# Fitting a minibinder to a DUF3885 protein

A tryptophan, set in a loop beside an aspartate, marks one edge of our site on a DUF3885 domain-containing protein from Aquiflexum. Nearby strands offer a mixture of hydrophobic, polar and charged side chains. Our binder has 67 residues and three helices. Every structure and outcome here is computed, and none is measured in a laboratory.

Target sequence: MQLSAIGTQKEYRKKNGYHNTQQNNKDWGISRKSFLPKIVEISIDQSNFQSIYTTREIQNYYFSDRFESEIKEVASLNDNWDEEGALKPDSENLKHAVLFIIFYGNSLLKNLGKFLPYPEVNPCRDGSIDLVWRDNSSFLIINFRDQSGQVANFYFDQYDPILGRQGGFVPSELDHDILNYLKKFV

Starting binder: MKKFRLSLYDFYVNARGLFEEAREEGSDLSADELFELFLRENPDVPKSDIPDFREAFRAEFKRFFGR

Predicted complex (target, then binder):
């Protein structure tokens, strides 16, 4: 089990991270036609450069039964889902996490011809969403807790040597460092 | 399957912060002593998660300090 590395970010310590449940999550978990947010679907359709090949590959990977099922499970959780007072996942946090996967996945496919592996998608007690990529030599965590989608937070660690990096970034823009961390997993 | 209900981002960032502070201060606190400080600073950690978090924290401590 590779749960481990260390970092400091005192200002990211949660003051109120266990609330913010104002989003309507029914749109996420009720039907197949709405398993992604409408904004995500519109963003995919706005790519007028994508070839039929690129569009088909995105559809096959990011709209697979596994991806859809995992997102629907998270979207369907209610308050107290851990039976210890956890907030339900915030629908905006989940939306921004899904948009991130598709946005960066599309960039990696377009620029490298490689699919970004599907991350672990974990609901957190505060209504935030963790995305986790990991292998034997590294892991990357991206946390979505800013409902506006203007900031996401990352922690990236390569087990050999111990070198944790952390910070905030704008998840709707290509960030050079985040892209380089994700390249470790393609 | 891992099921931390606290964000893993929060876990790693806060644990690393404590290790860096301990190293900077020349502290000789053990992993379990630092973990008690971690719990004090993160009171919302569910009681049912504490054993798994303690194990993970010990592993990170060993990686950071080599002991």

Each mutant is built from, and compared with, the working design, the best binder so far. Mutated residues always belong to the binder.

## p.Glu60Trp

Problem: Glu60, in helix 3, lies near the target's Asp157, another negative charge. What does tryptophan do here?

Solution: Predicted binding is essentially unchanged. Trp60 lies against the target's Asp157, Tyr159 and Pro161, and the binder shifts. Removing a repulsion and adding contacts need not bring a net gain. Glu60 stays.

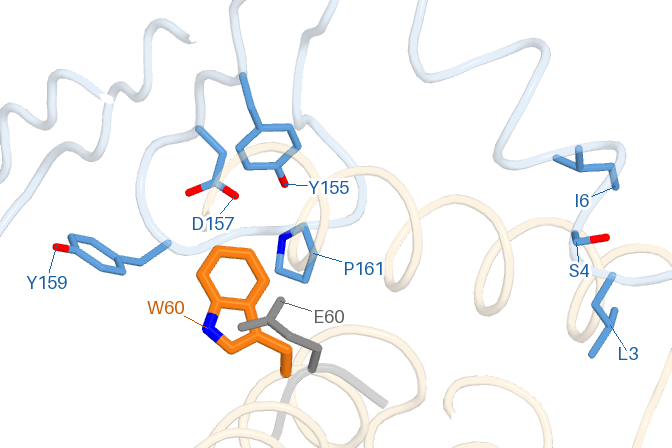
Position 60 in p.Glu60Trp, with the old side chain gray, the new one orange, and target residues including Asp157, Tyr159 and Pro161 blue. Throughout, dashed lines are the polar contacts of just the one model drawn; the text counts only contacts that most of the models share.

## p.Ala15Met

Problem: Ala15, in helix 1, has no lasting contact with the target. Does a longer side chain matter?

Solution: The mutant performs about equally in silico. The pose moves, but methionine finds no steady partner either, so we keep alanine.

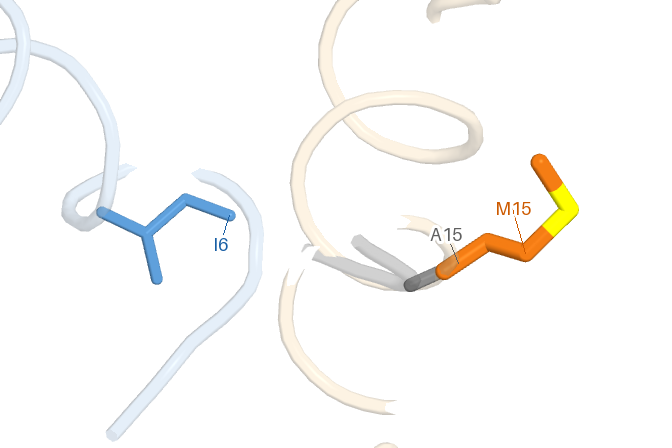
The p.Ala15Met mutation near the target's Ile6.

## p.Leu8Phe + p.Tyr12Leu + p.Glu55Met

Problem: In helix 1, Leu8 touches the target's Ile141 and hydrogen-bonds through its backbone to Asp130, while Tyr12 rests on Phe139, Ile141 and Tyr155. Glu55, in helix 3, has no steady partner. How do these hydrophobic replacements fare?

Solution: Predicted binding is far weaker, with no reliable placement of the binder. Phenylalanine may crowd position 8, but we cannot separate the mutations. All are dropped.

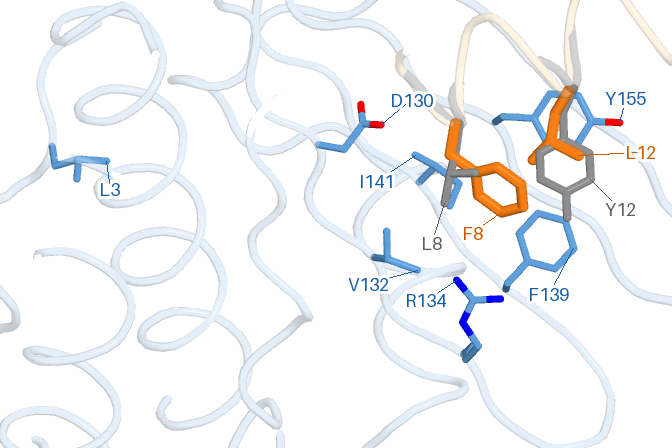
The p.Leu8Phe + p.Tyr12Leu pair beside the target's Asp130, Val132, Phe139, Ile141 and Tyr155.

## p.Arg63His

Problem: Arg63, in helix 3, forms a salt bridge with the target's Asp157 and leans on Tyr159. What happens with histidine?

Solution: The mutation is predicted to destabilize the complex. In a shifted pose, His63 keeps Tyr159 but loses the salt bridge, probably because it is shorter and mostly uncharged. Arginine remains.

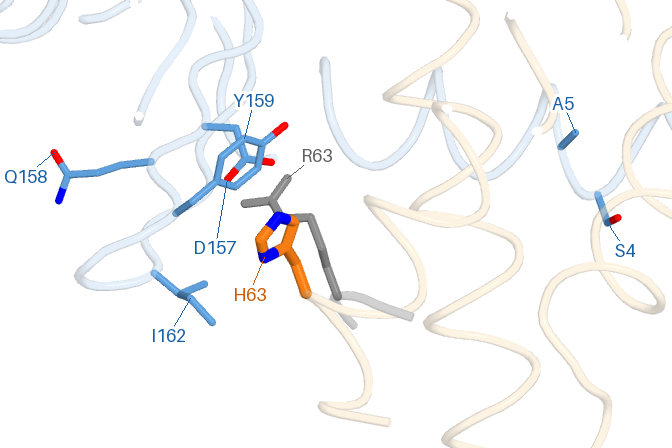
The p.Arg63His mutation with the target's Asp157, Tyr159 and Ile162.

## p.Tyr12Leu + p.Ala15Val + p.Asp44Gln

Problem: Tyr12 covers the target's Phe139, Ile141 and Tyr155. Ala15 has no steady contact, and Asp44, in a loop, grazes the target's Tyr18 and Arg125. What follows from changing them together?

Solution: Predicted affinity is lower. The binder moves, and Leu12 retains Phe139 and Tyr155. Val15 finds no partner, while Gln44 touches the target's Leu3 and hydrogen-bonds to its backbone. Both mutants containing Leu12 lose ground, which casts suspicion on it without isolating it. Nothing is kept.

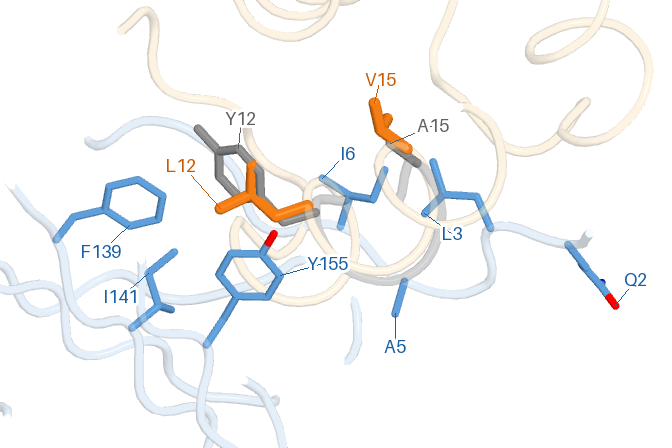
The p.Tyr12Leu + p.Ala15Val pair with the target's Leu3, Phe139, Ile141 and Tyr155.

## p.Arg5Lys + p.Tyr9Arg + p.Tyr12Arg

Problem: Arg5, in the opening loop, touches the target's Trp81, Asp82 and Arg125, forming a salt bridge with Asp82 and a backbone hydrogen bond with Arg125. Tyr9, in helix 1, lies on the target's Asn143, Asn153, Phe154 and Tyr155, and Tyr12 on Phe139, Ile141 and Tyr155. What do these basic replacements do?

Solution: Predicted binding is improved, and this becomes the working design. In the new pose, Arg9 pairs with the target's Glu11, lies along Ile141, Asn143, Asn153 and Phe154, and hydrogen-bonds to the Phe154 backbone. Arg12 pairs with the target's Asp157 while still covering Phe139 and Tyr155. Lys5 gives up the salt bridge but keeps Trp81, Asp82 and the backbone bond.

Arginine plausibly suits this surface because its stem can rest on hydrophobic groups while its tip reaches an acid. Credit, however, belongs to the whole set.

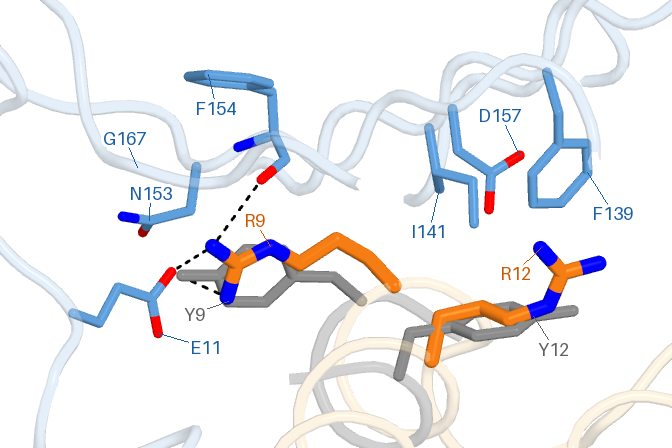
The p.Tyr9Arg + p.Tyr12Arg pair among the target's Glu11, Phe139, Ile141, Phe154 and Asp157.

## p.Val13Ala

Problem: Val13, in helix 1, now sits against the target's Tyr155 and Gln166. What does trimming it do?

Solution: The mutant underperforms in silico. Ala13 still touches Gln166 and adds a backbone hydrogen bond to it, but no longer reaches Tyr155. Valine's branches probably fill space that a methyl group cannot, so valine stays.

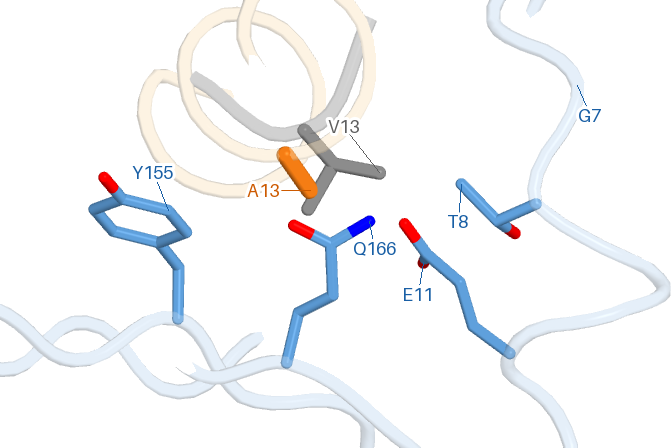
The p.Val13Ala mutation beside the target's Tyr155 and Gln166.

## p.Lys47Pro

Problem: Lys47, early in helix 3, only brushes the target's Glu84. How does proline fare?

Solution: Predicted affinity is much lower, and the model cannot dock the binder with confidence. Proline lacks an amide hydrogen and, directly after the binder's Pro46, may distort the backbone facing Glu84. We retain lysine.

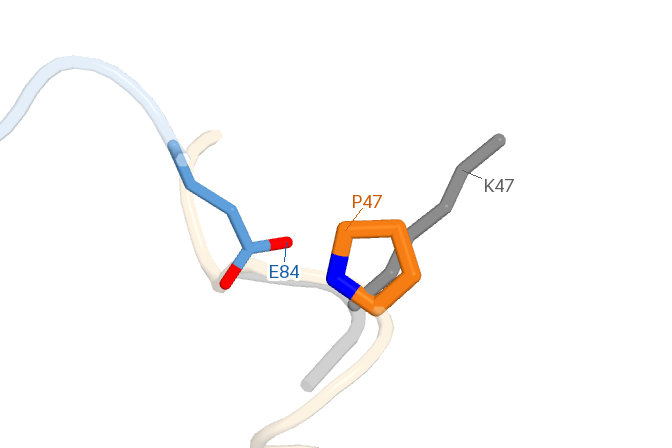
The p.Lys47Pro mutation, overlaid on the working design's pose, near the target's Glu84.

## p.Leu29Lys

Problem: Leu29, in a loop, makes glancing contact with the target's Leu3. Does a charge here change anything?

Solution: Predicted binding stays about level. Lys29 has no steady partner, and the binder's Leu18 and Leu37 also release the target's Leu3, suggesting that this edge has some slack. The mutation is not adopted.

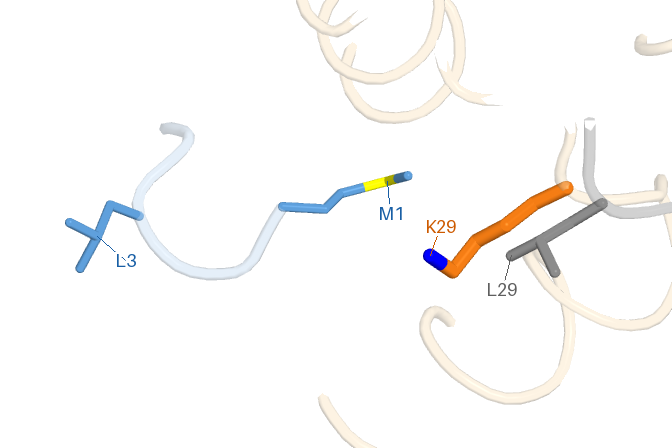
The p.Leu29Lys mutation near the target's Met1 and Leu3.

## p.Phe53Met

Problem: Phe53, in helix 3, has no steady contact with the target. What comes of exchanging its ring for a flexible chain?

Solution: The mutation is predicted to stabilize the complex, and it joins the working design. Met53 has no steady target contact either. Elsewhere, the binder's Pro46 gains contact with the target's Glu84, while the binder's Asp10 approaches the like-charged Asp126. These contacts do not explain the gain, though altered packing within the binder might.

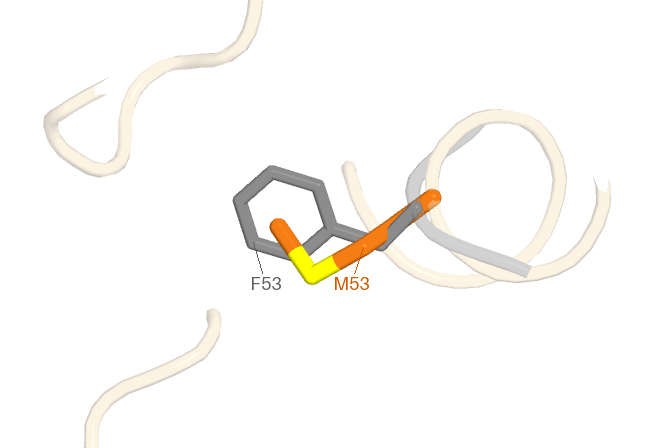
The p.Phe53Met mutation, with no target residue close enough to draw.

## p.Arg16Tyr + p.Glu21Arg + p.Leu37Ala

Problem: In helix 1, Arg16 touches the target's Tyr155 and hydrogen-bonds to the backbone of Pro161, Ile162 and Gly164. Glu21 touches the target's Leu3 and Ile6 and bonds to the Ser4 backbone. Leu37, in helix 2, also meets Leu3. What happens when all three change?

Solution: Predicted binding is sharply reduced, and no dependable pose emerges. Tyrosine probably cannot reproduce arginine's spread of hydrogen bonds, although either companion mutation could be responsible. The set is discarded.

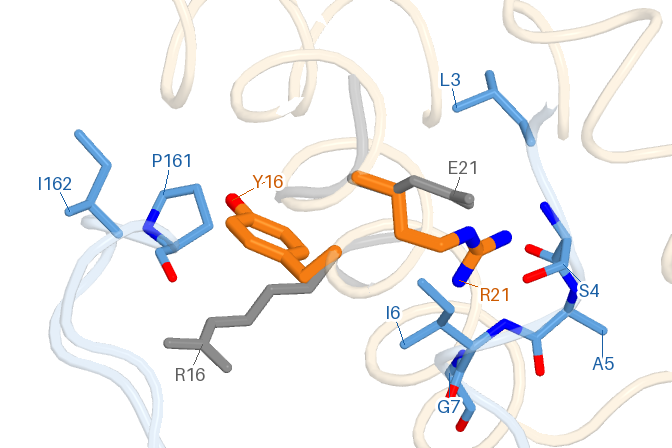
The p.Arg16Tyr + p.Glu21Arg pair, overlaid on the working design's pose, with the target's Leu3, Ser4, Ile6, Pro161 and Ile162.

## p.Leu6Gln

Problem: Leu6, in the opening loop, skims the target's Arg125. What does a polar side chain do?

Solution: Predicted affinity is about the same. Gln6 makes equally little contact, and although the binder's Lys5 and Asp44 pick up contacts with Arg125, no advantage follows. Leucine stays.

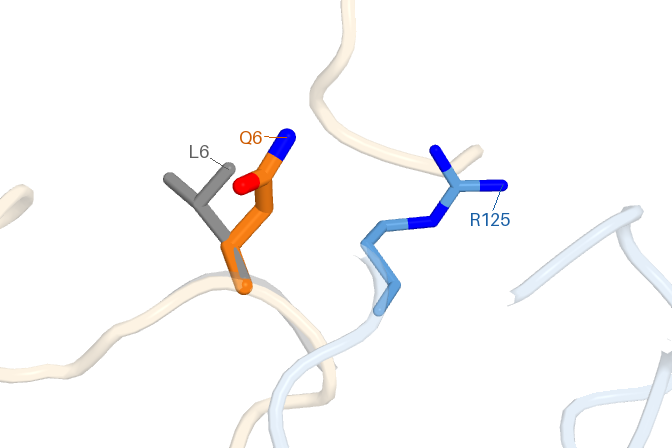
The p.Leu6Gln mutation beside the target's Arg125.

## p.Lys5Arg

Problem: Lys5 rests on the target's Trp81 and Asp82, with a backbone bond to Arg125. What if the original arginine returns?

Solution: Predicted binding is weaker. Arg5 adds contact with Arg125 but does not recover its salt bridge. The pose shifts, and the binder's Ser7 leaves the target's Cys124. The bulkier tip may sit less comfortably beside another arginine. This single change supports keeping lysine, at least in the present background.

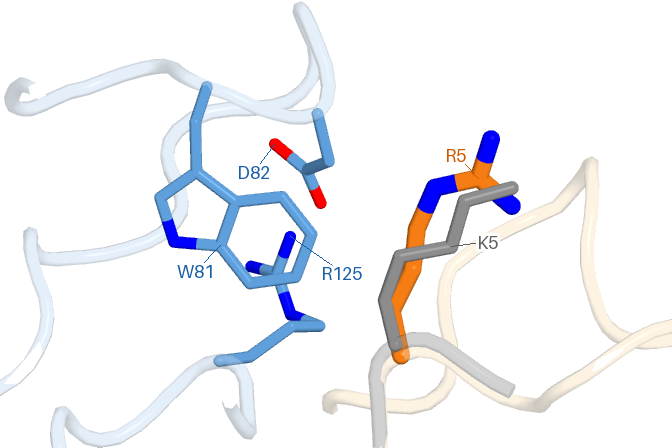
The p.Lys5Arg mutation with the target's Trp81, Asp82 and Arg125.

## p.Phe4Glu + p.Arg9Gln + p.Leu34Phe

Problem: Phe4, in the opening loop, grazes the target's Pro123, and Leu34, in helix 2, grazes Met1 and Leu3. Arg9 bridges to the target's Glu11 and lies across the strands around Phe154. How does this combination perform?

Solution: It underperforms badly in silico, leaving the binder's position uncertain. Glutamine cannot form the Glu11 salt bridge, a plausible cost, but the other mutations are not cleared. None is carried forward.

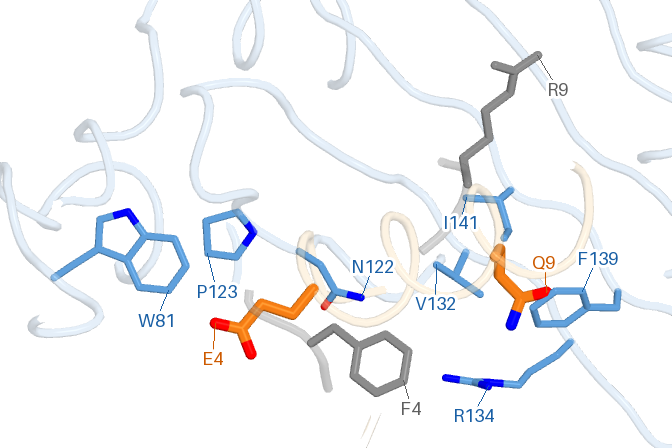
The p.Phe4Glu + p.Arg9Gln pair, overlaid on the working design's pose, with the target's Trp81, Pro123, Phe139 and Ile141.

## p.Lys5Arg + p.Leu8Lys + p.Ala22Ile

Problem: Lys5 lies by the target's Trp81 and Asp82. Leu8 now nestles against the target's Val132, Phe139 and Ile141, and Ala22, in helix 1, just reaches Leu3. What do these replacements bring?

Solution: The mutant is predicted to destabilize the complex severely, with no trustworthy pose. Arg5 is already unfavorable alone, and Lys8 would presumably put a charge into a hydrophobic patch. We cannot apportion the loss, and the working design stands.

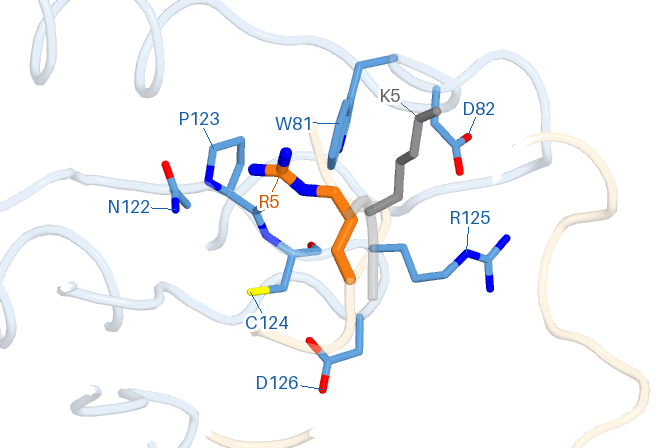
The p.Lys5Arg mutation, overlaid on the working design's pose, with the target's Trp81, Asp82, Cys124 and Arg125.

## p.Phe4Val

Problem: Phe4 has only a light contact with the target's Pro123. What does a smaller hydrophobic residue do?

Solution: Predicted binding is much weaker. Val4 has no steady partner, the pose changes, and the binder's neighboring Lys3 loses its hydrogen bond to the target's Asn122. The ring may brace the opening loop, a role that its sparse target contact would hide. Phenylalanine stays.

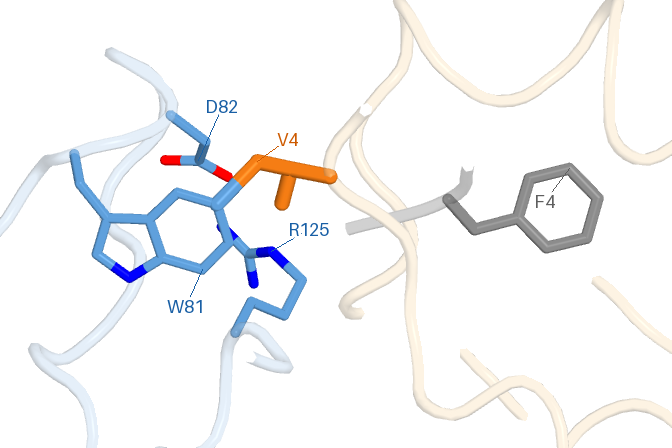
The p.Phe4Val mutation, with the earlier binder overlaid on the new pose, near the target's Trp81, Asp82 and Arg125.

## What the predictions favor

The best design carries p.Arg5Lys + p.Tyr9Arg + p.Tyr12Arg + p.Phe53Met. It far outperforms the starting binder in silico, and its interface is modelled with confidence.

Final binder: MKKFKLSLRDFRVNARGLFEEAREEGSDLSADELFELFLRENPDVPKSDIPDMREAFRAEFKRFFGR

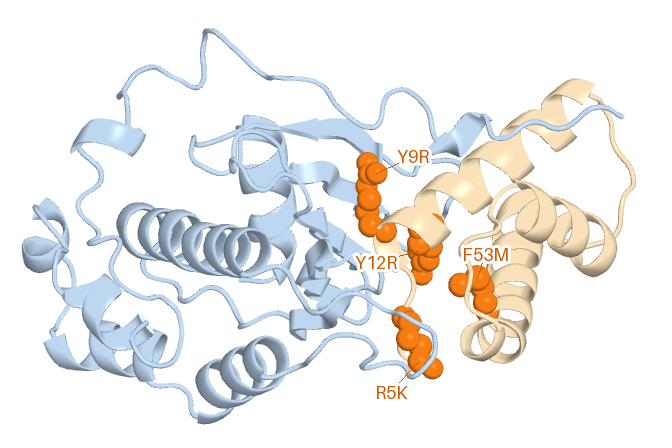
The final complex, with the target pale blue, the binder pale orange, and side chains that differ from the start as orange spheres.

Helix 1 and the loop before it carry most of the modelled interface. The predictions favor lysine at binder position 5 against the target's Trp81, leucine at 8 on its hydrophobic strands, and valine at 13 against its Tyr155. They favor arginines at 9, 12 and 16, reaching the target's Glu11, Asp157 and the backbone around Ile162, respectively. The evidence for 8, 9, 12 and 16 comes only from combined mutations.

Away from that core, the predictions prefer phenylalanine at binder position 4 and methionine at 53. Arginine also beats histidine at 63, although its salt bridge to the target's Asp157 is absent from the final model, where Arg12 pairs with that acid.

They argue against smaller side chains at binder positions 4 and 13, arginine at 5 and proline at 47, and more tentatively against charge or extra bulk at 8 and leucine at 12.